Scientist: This site sets exposed aromatic rings on a beta sheet among charged side chains, so a binder must cover a greasy patch while accommodating its polar rim. The target is a CSD domain-containing protein from Streptomyces, and the design is a 93-residue minibinder.

The target sequence is: MDNRTTGFVKSFNRRAGYGFVLPVGSEEPVFFRAEDVEGGVRALSEGQQLSFVLVLGEGRFEARELRT

The starting binder is: MSAEEIEKEAEKLLVILKKNAPSLSEDELFDIAVERLRKYSLRTLRAFFSYVYNAFQRRQAFIKDPEEVKVYEVMMFAAMDAIHEKERELAAQ

Co-folded model of the target and the binder:
């Protein structure tokens, strides 16, 4: 099942390789890893629109397959 | 560690980072947090991350200071970095 979500980069720490995206219509930021950003994170910036899949992790959703 | 001990440690680190945030960069705050968290077991680090994540989700609507939001994010990033480091160490055994 394709369950892609649209949202925006809320924050991203290049050194740590982690960030949060904010799905459209949601107030709950969703965690993501740099390795899950397709095409890499070199040009990734706060506020950038992207799509992703929400995956249930250890008691929380995580964003995977992130595309700009 | 118990849930109460993890909560106490998380709130203590929050105080430390908030106190230093006016004079230190995000990278420096990250380094302080990672160094403090390195001593904990993988199980404790995972519980620490979950506590901070849930606390942030509940509190963010009431946080008026953007610097405090940054501190919460630094705590979560540092916890995940410490978790990843522990996982690499165990995989190398």

Colleague: All the structures and binding changes here are computed, reflecting how a model rates each variant's interface, and none is measured. Each mutant is built on the running best and compared with it.

Scientist: What does D31E+F77G do?

Colleague: The modelled interface deteriorates. Binder Asp31, on helix 2, forms a salt bridge with target Arg15, while Phe77, on helix 4, lies against target Asn13, Tyr18, Gly19 and Phe20. Glycine plausibly leaves that patch uncovered, but the mutant cannot be placed reliably, and the two effects cannot be separated.

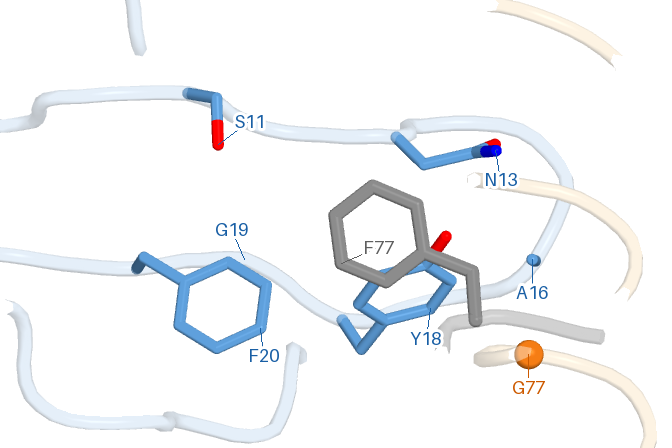
F77G is shown near target Asn13, Tyr18 and Phe20, with the old side chain gray, the new residue orange and target residues blue. Dashes in these pictures mark polar contacts in a single prediction; some don't hold up in repeat predictions, and the text doesn't count them.

Scientist: And F49K+F77E?

Colleague: The calculation disfavors it. Binder Phe49, on helix 3, rests against target Phe31 and Arg60, so both swaps replace contacting rings with charges. The new arrangement is uncertain, though burying charges against aromatic side chains is probably costly.

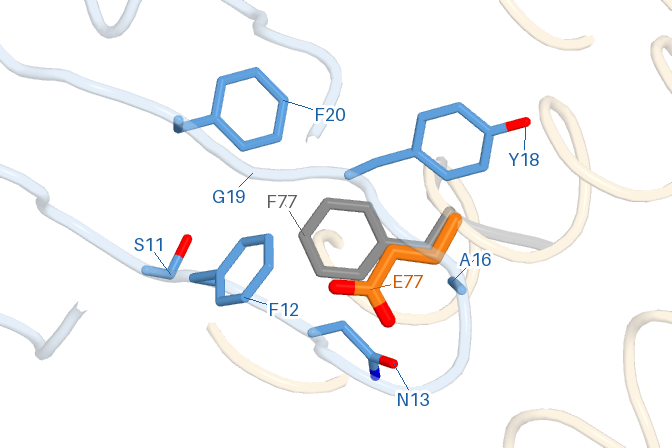
F77E is overlaid on the earlier design's pose beside target Asn13, Tyr18 and Phe20.

Scientist: How does F30K+E73R fare?

Colleague: It is disfavored too. Binder Phe30, on helix 2, touches target Ala16, and Glu73, on helix 4, pairs with target Lys10 and hydrogen-bonds to Ser11. Arginine could repel that lysine, but this is an inference from a double swap with no dependable geometry.

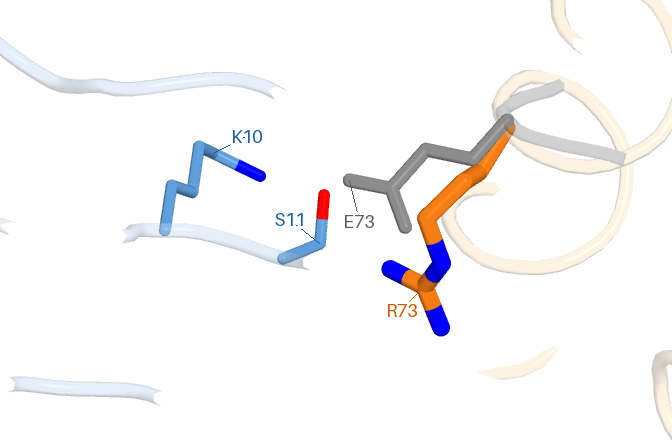
E73R is superimposed on the earlier pose near target Lys10 and Ser11.

Scientist: What about Q57H, on helix 3?

Colleague: The modelled interface is essentially unchanged. Like glutamine, histidine leans on target Glu28 and hydrogen-bonds to the backbone of Pro29, so either donor seems to serve. The starting design remains the running best.

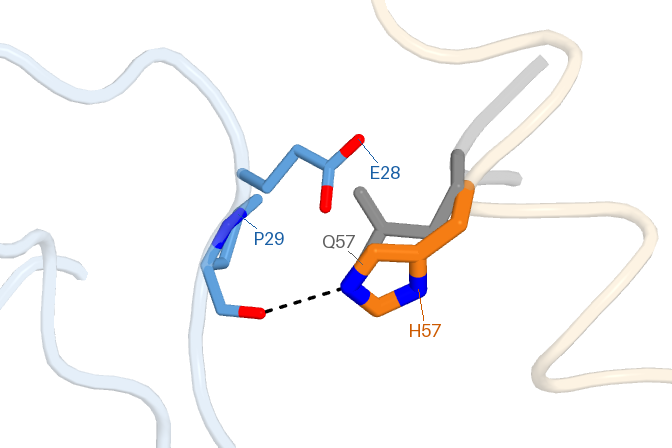
Q57H appears beside target Glu28 and Pro29.

Scientist: What comes of D31E+Y53F?

Colleague: The calculation disfavors the pair. Binder Tyr53, on helix 3, contacts target Phe20 and Arg60 and hydrogen-bonds to the Pro29 backbone. Phenylalanine lacks the hydroxyl, and a longer acid at binder position 31 may fit target Arg15 less well. With no settled placement, either could be responsible.

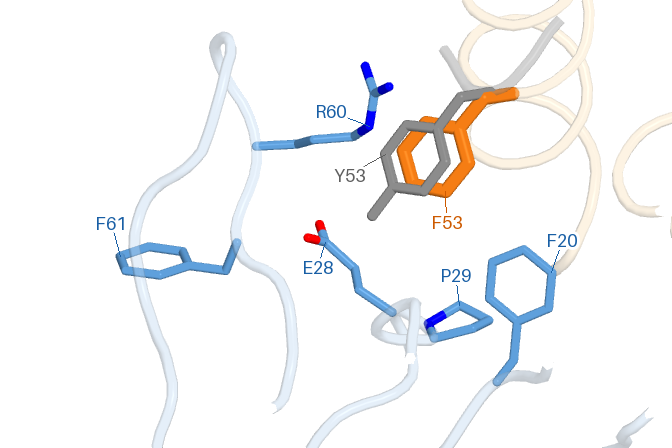
Y53F is drawn among target Phe20, Pro29 and Arg60.

Scientist: And D27E+M76F+F77E?

Colleague: The modelled interface deteriorates. Binder Asp27, on helix 2, only grazes target Arg15, while Met76, on helix 4, sits against target Phe20. The new contacts are unclear. Losing the binder's Phe77 ring is again a plausible cause, though it is not isolated.

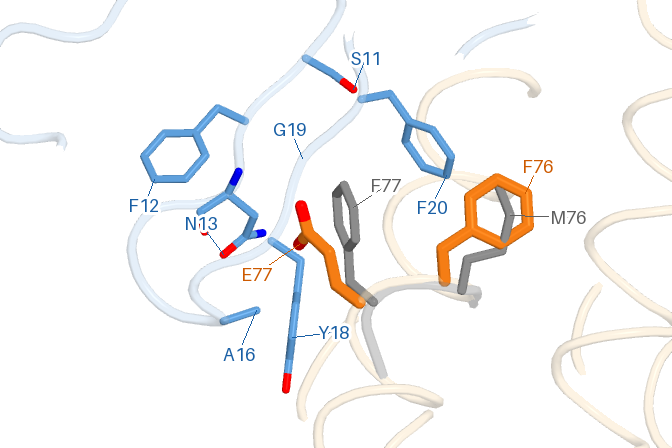
F77E and M76F are laid onto the earlier pose near target Asn13, Tyr18 and Phe20.

Scientist: What happens with A61P+M80A?

Colleague: The modelled interface improves, and this becomes the running best. Binder position 61, on helix 3, makes no lasting target contact before or after. On helix 4, Ala80 still meets target Tyr18 and Phe31, as methionine does. A methyl group may fit those rings more comfortably, although proline could contribute indirectly.

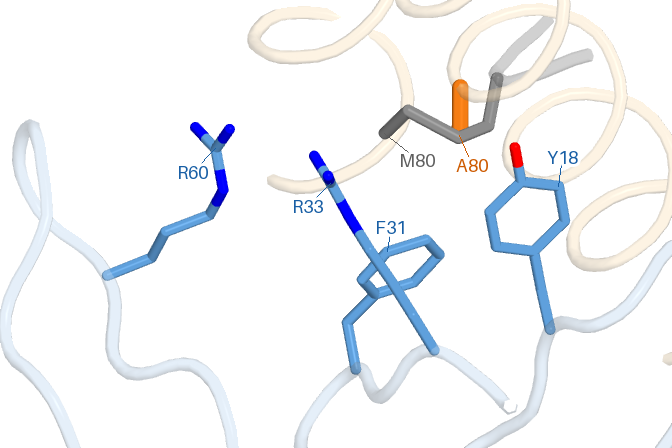
M80A is shown with target Tyr18, Phe31, Arg33 and Arg60.

Scientist: How about F56Y, on helix 3?

Colleague: It is strongly favored by the calculation and is carried forward. Binder Phe56 merely brushes target Phe20 and Pro29, whereas tyrosine settles against both and hydrogen-bonds to target Lys10. The only addition is a hydroxyl, which probably anchors the ring by giving the lysine an acceptor at the edge of the greasy patch.

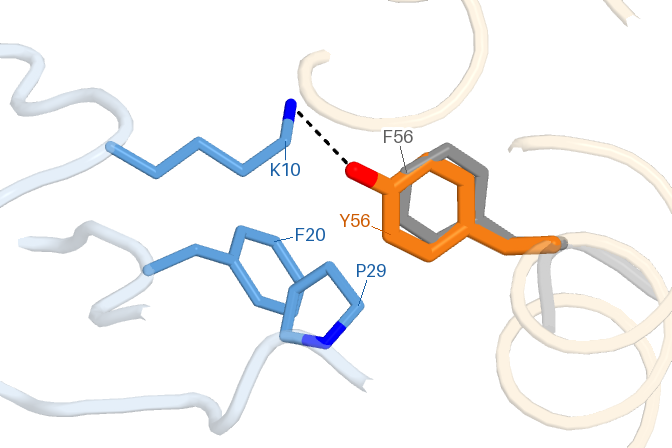
F56Y appears with target Lys10, Phe20 and Pro29.

Scientist: What does K64D+A80K+D81E give?

Colleague: The modelled interface deteriorates sharply. Binder position 64, in a loop, has no persistent target contact either way. Lys80 keeps alanine's contacts with target Tyr18 and Phe31 and gains a salt bridge to Glu62, but approaches the positive target Arg60. Binder Glu81, on helix 4, hydrogen-bonds to target Tyr18, which aspartate hardly reaches. Lysine's bulk and repulsion may outweigh the new bonds.

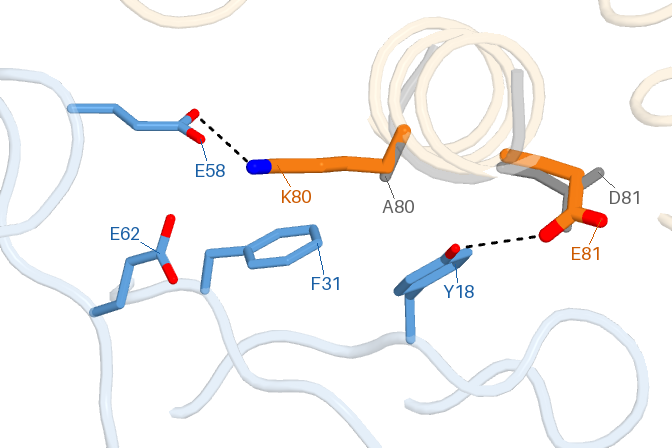
A80K and D81E are drawn near target Tyr18, Phe31 and Glu62.

Scientist: And S2T+N54G+D81E?

Colleague: The calculation favors it, so all three swaps join the running best. Binder position 2, in a loop, stays out of steady contact, while Gly54, on helix 3, now skims target Arg60. Glu81 both hydrogen-bonds to target Tyr18 and lies against it.

Elsewhere, binder Ser50 gains a backbone hydrogen bond with target Arg60, and binder Tyr53 gains packing against target Phe31 and a hydrogen bond to its backbone. Binder Phe49 loses target Arg60, and binder Gln60 loses its bond to the target Glu27 backbone. This suggests that helix 3 resettles, but no single swap can take the credit.

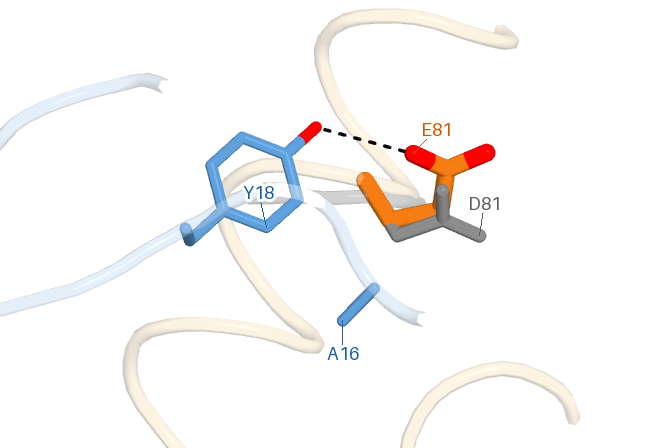
D81E is shown beside target Ala16 and Tyr18.

Scientist: What is the effect of E73D?

Colleague: It is heavily disfavored. Aspartate keeps the hydrogen bond to target Ser11 and the contact with Phe20, but loses the salt bridge to Lys10. The charge is the same, so the likely problem is reach, with the side chain one methylene shorter.

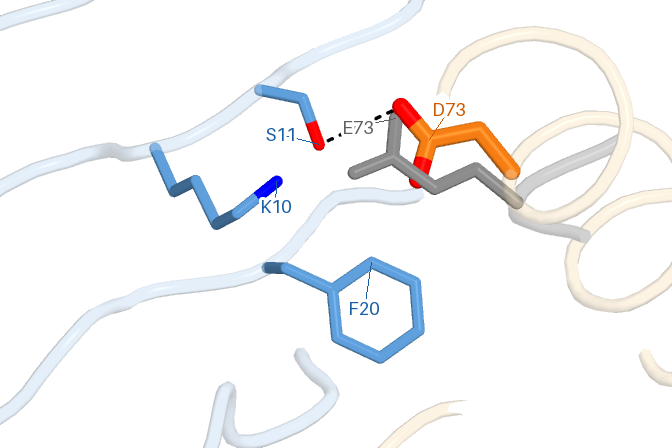
E73D appears with target Lys10, Ser11 and Phe20.

Scientist: How does R46G+Q57H+F77R come out?

Colleague: The modelled interface deteriorates greatly. In the running best, Arg46, on helix 3, forms a salt bridge with target Glu58, Gln57 bonds to the target Pro29 backbone, and Phe77's patch extends to target Phe31. The mutant has no trustworthy placement. Since Q57H alone is neutral in the starting design, suspicion falls on losing the ring, the salt bridge or both.

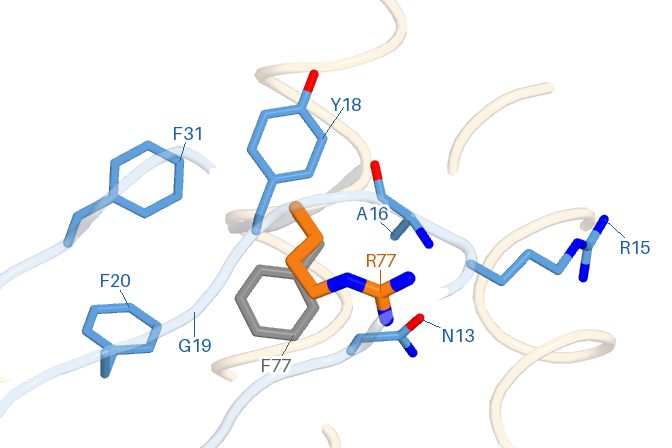
F77R is overlaid on the earlier pose among target Tyr18, Phe20 and Phe31.

Scientist: What about A80M?

Colleague: The calculation disfavors it. Methionine retains target Tyr18 and Phe31 and adds Arg33, while binder His84 gains packing and a hydrogen bond with target Tyr18. These added contacts do not explain the decline, but this single swap does show alanine is preferred here, perhaps because it lets helix 4 sit better.

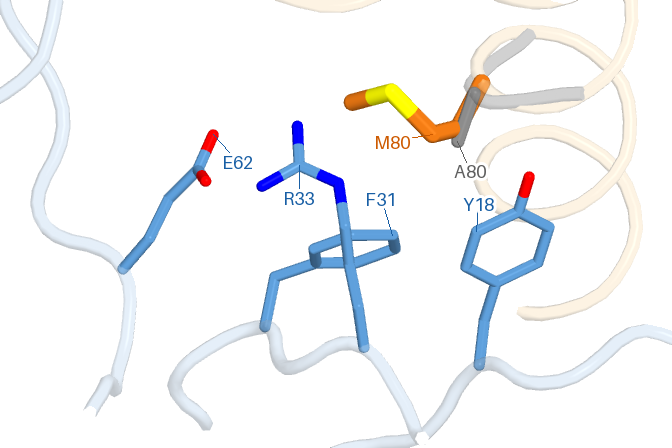
A80M is drawn with target Tyr18, Phe31, Arg33 and Glu62.

Scientist: And D27N+R46F+S50D?

Colleague: The modelled interface holds about level, and the running best stays. Binder Asp27 by now has a salt bridge and a backbone hydrogen bond with target Arg15. Asparagine loses both, still touches that arginine and bonds to target Asn13. Phe46 gives up arginine's pairing with target Glu58, while Asp50, on helix 3, keeps the backbone bond and adds packing and a salt bridge with target Arg60. The gains and losses may cancel.

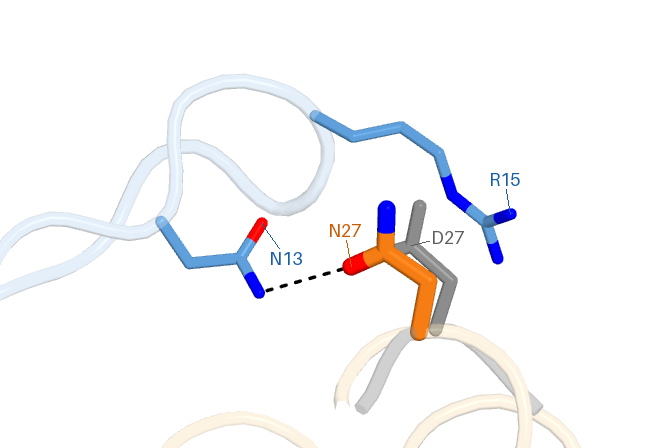
D27N is shown near target Asn13 and Arg15.

Scientist: What follows from D27Q+Y53I+Y56W?

Colleague: This mutant is strongly disfavored. Glutamine removes the charge facing target Arg15. Isoleucine removes a tyrosine that contacts target Phe20, Phe31 and Arg60 and bonds to the backbones of Phe31 and Phe61. Tryptophan is bulkier than Tyr56 and has no hydroxyl for target Lys10. Any of these could matter, and the resulting geometry is uncertain.

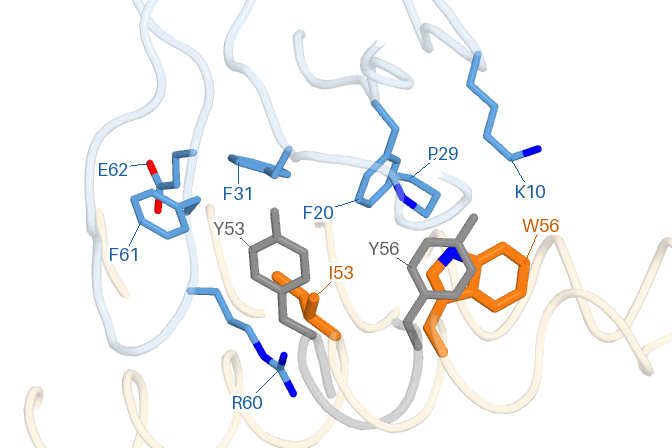
Y53I and Y56W appear among target Lys10, Phe20, Phe31 and Arg60.

Scientist: How does S50M+Q60V+E81D do?

Colleague: The modelled interface deteriorates markedly. Binder Met50 keeps serine's backbone bond with target Arg60 and adds packing against it and Glu58. On helix 3, Val60 touches target Pro29 as glutamine does. Asp81 still meets target Tyr18 but loses the hydrogen bond. That loss may contribute, though the contacts do not clearly account for so large a drop.

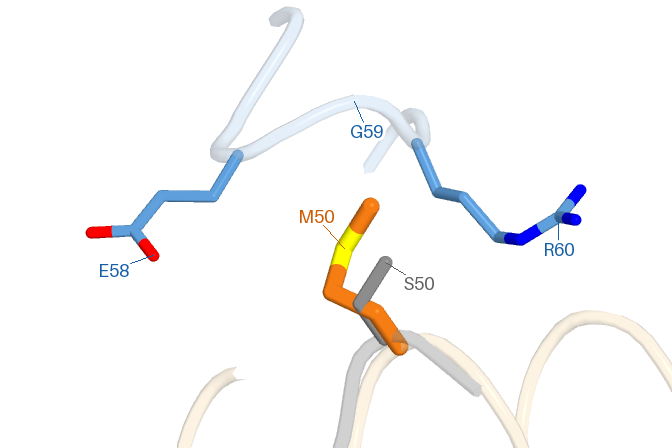
S50M is drawn beside target Glu58, Gly59 and Arg60.

Scientist: And Y53F+Y56F+A80G?

Colleague: The calculation disfavors it by a wide margin. The binder loses the hydroxyls that can bond to the target backbone and Lys10, along with the methyl facing target Tyr18 and Phe31. No reliable arrangement emerges. The earlier F56Y result implicates position 56, while the other swaps' shares are unknown.

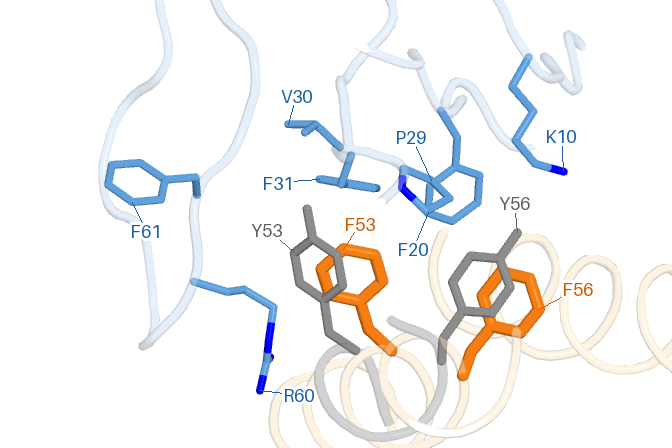
Y53F and Y56F are shown with target Lys10, Phe20, Phe31 and Phe61.

Scientist: Which design is best overall?

Colleague: It is the one carrying S2T+N54G+F56Y+A61P+M80A+D81E, whose modelled interface is confidently predicted and greatly improved over the start.

Its sequence is: MTAEEIEKEAEKLLVILKKNAPSLSEDELFDIAVERLRKYSLRTLRAFFSYVYGAYQRRQPFIKDPEEVKVYEVMMFAAAEAIHEKERELAAQ

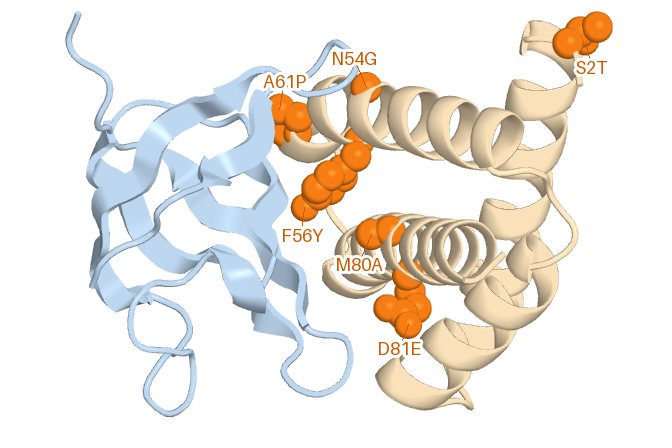
The whole final complex shows the target in pale blue and the binder in pale orange, with side chains that differ from the start as orange spheres.

Scientist: So what does this target want from a binder?

Colleague: The predictions favor hydrophobic cover for target Tyr18, Phe20 and Phe31, supplied by binder Phe49, Tyr53, Tyr56, Met76 and Phe77, with polar groups that reach the rim. Single swaps give the clearest preferences: tyrosine over phenylalanine at binder position 56 and glutamate over aspartate at 73, both engaging target Lys10, and alanine over methionine at 80.

Combined swaps suggest, less firmly, keeping the binder's Phe77 ring, Tyr53 with its bonds to the target backbone, and Glu81 for target Tyr18. Binder position 57 accepts histidine in the starting design, and some peripheral salt bridges appear exchangeable. The predictions argue against putting charges onto the aromatic patch, stripping the tyrosine hydroxyls, or shortening an acid that needs its length to reach a partner.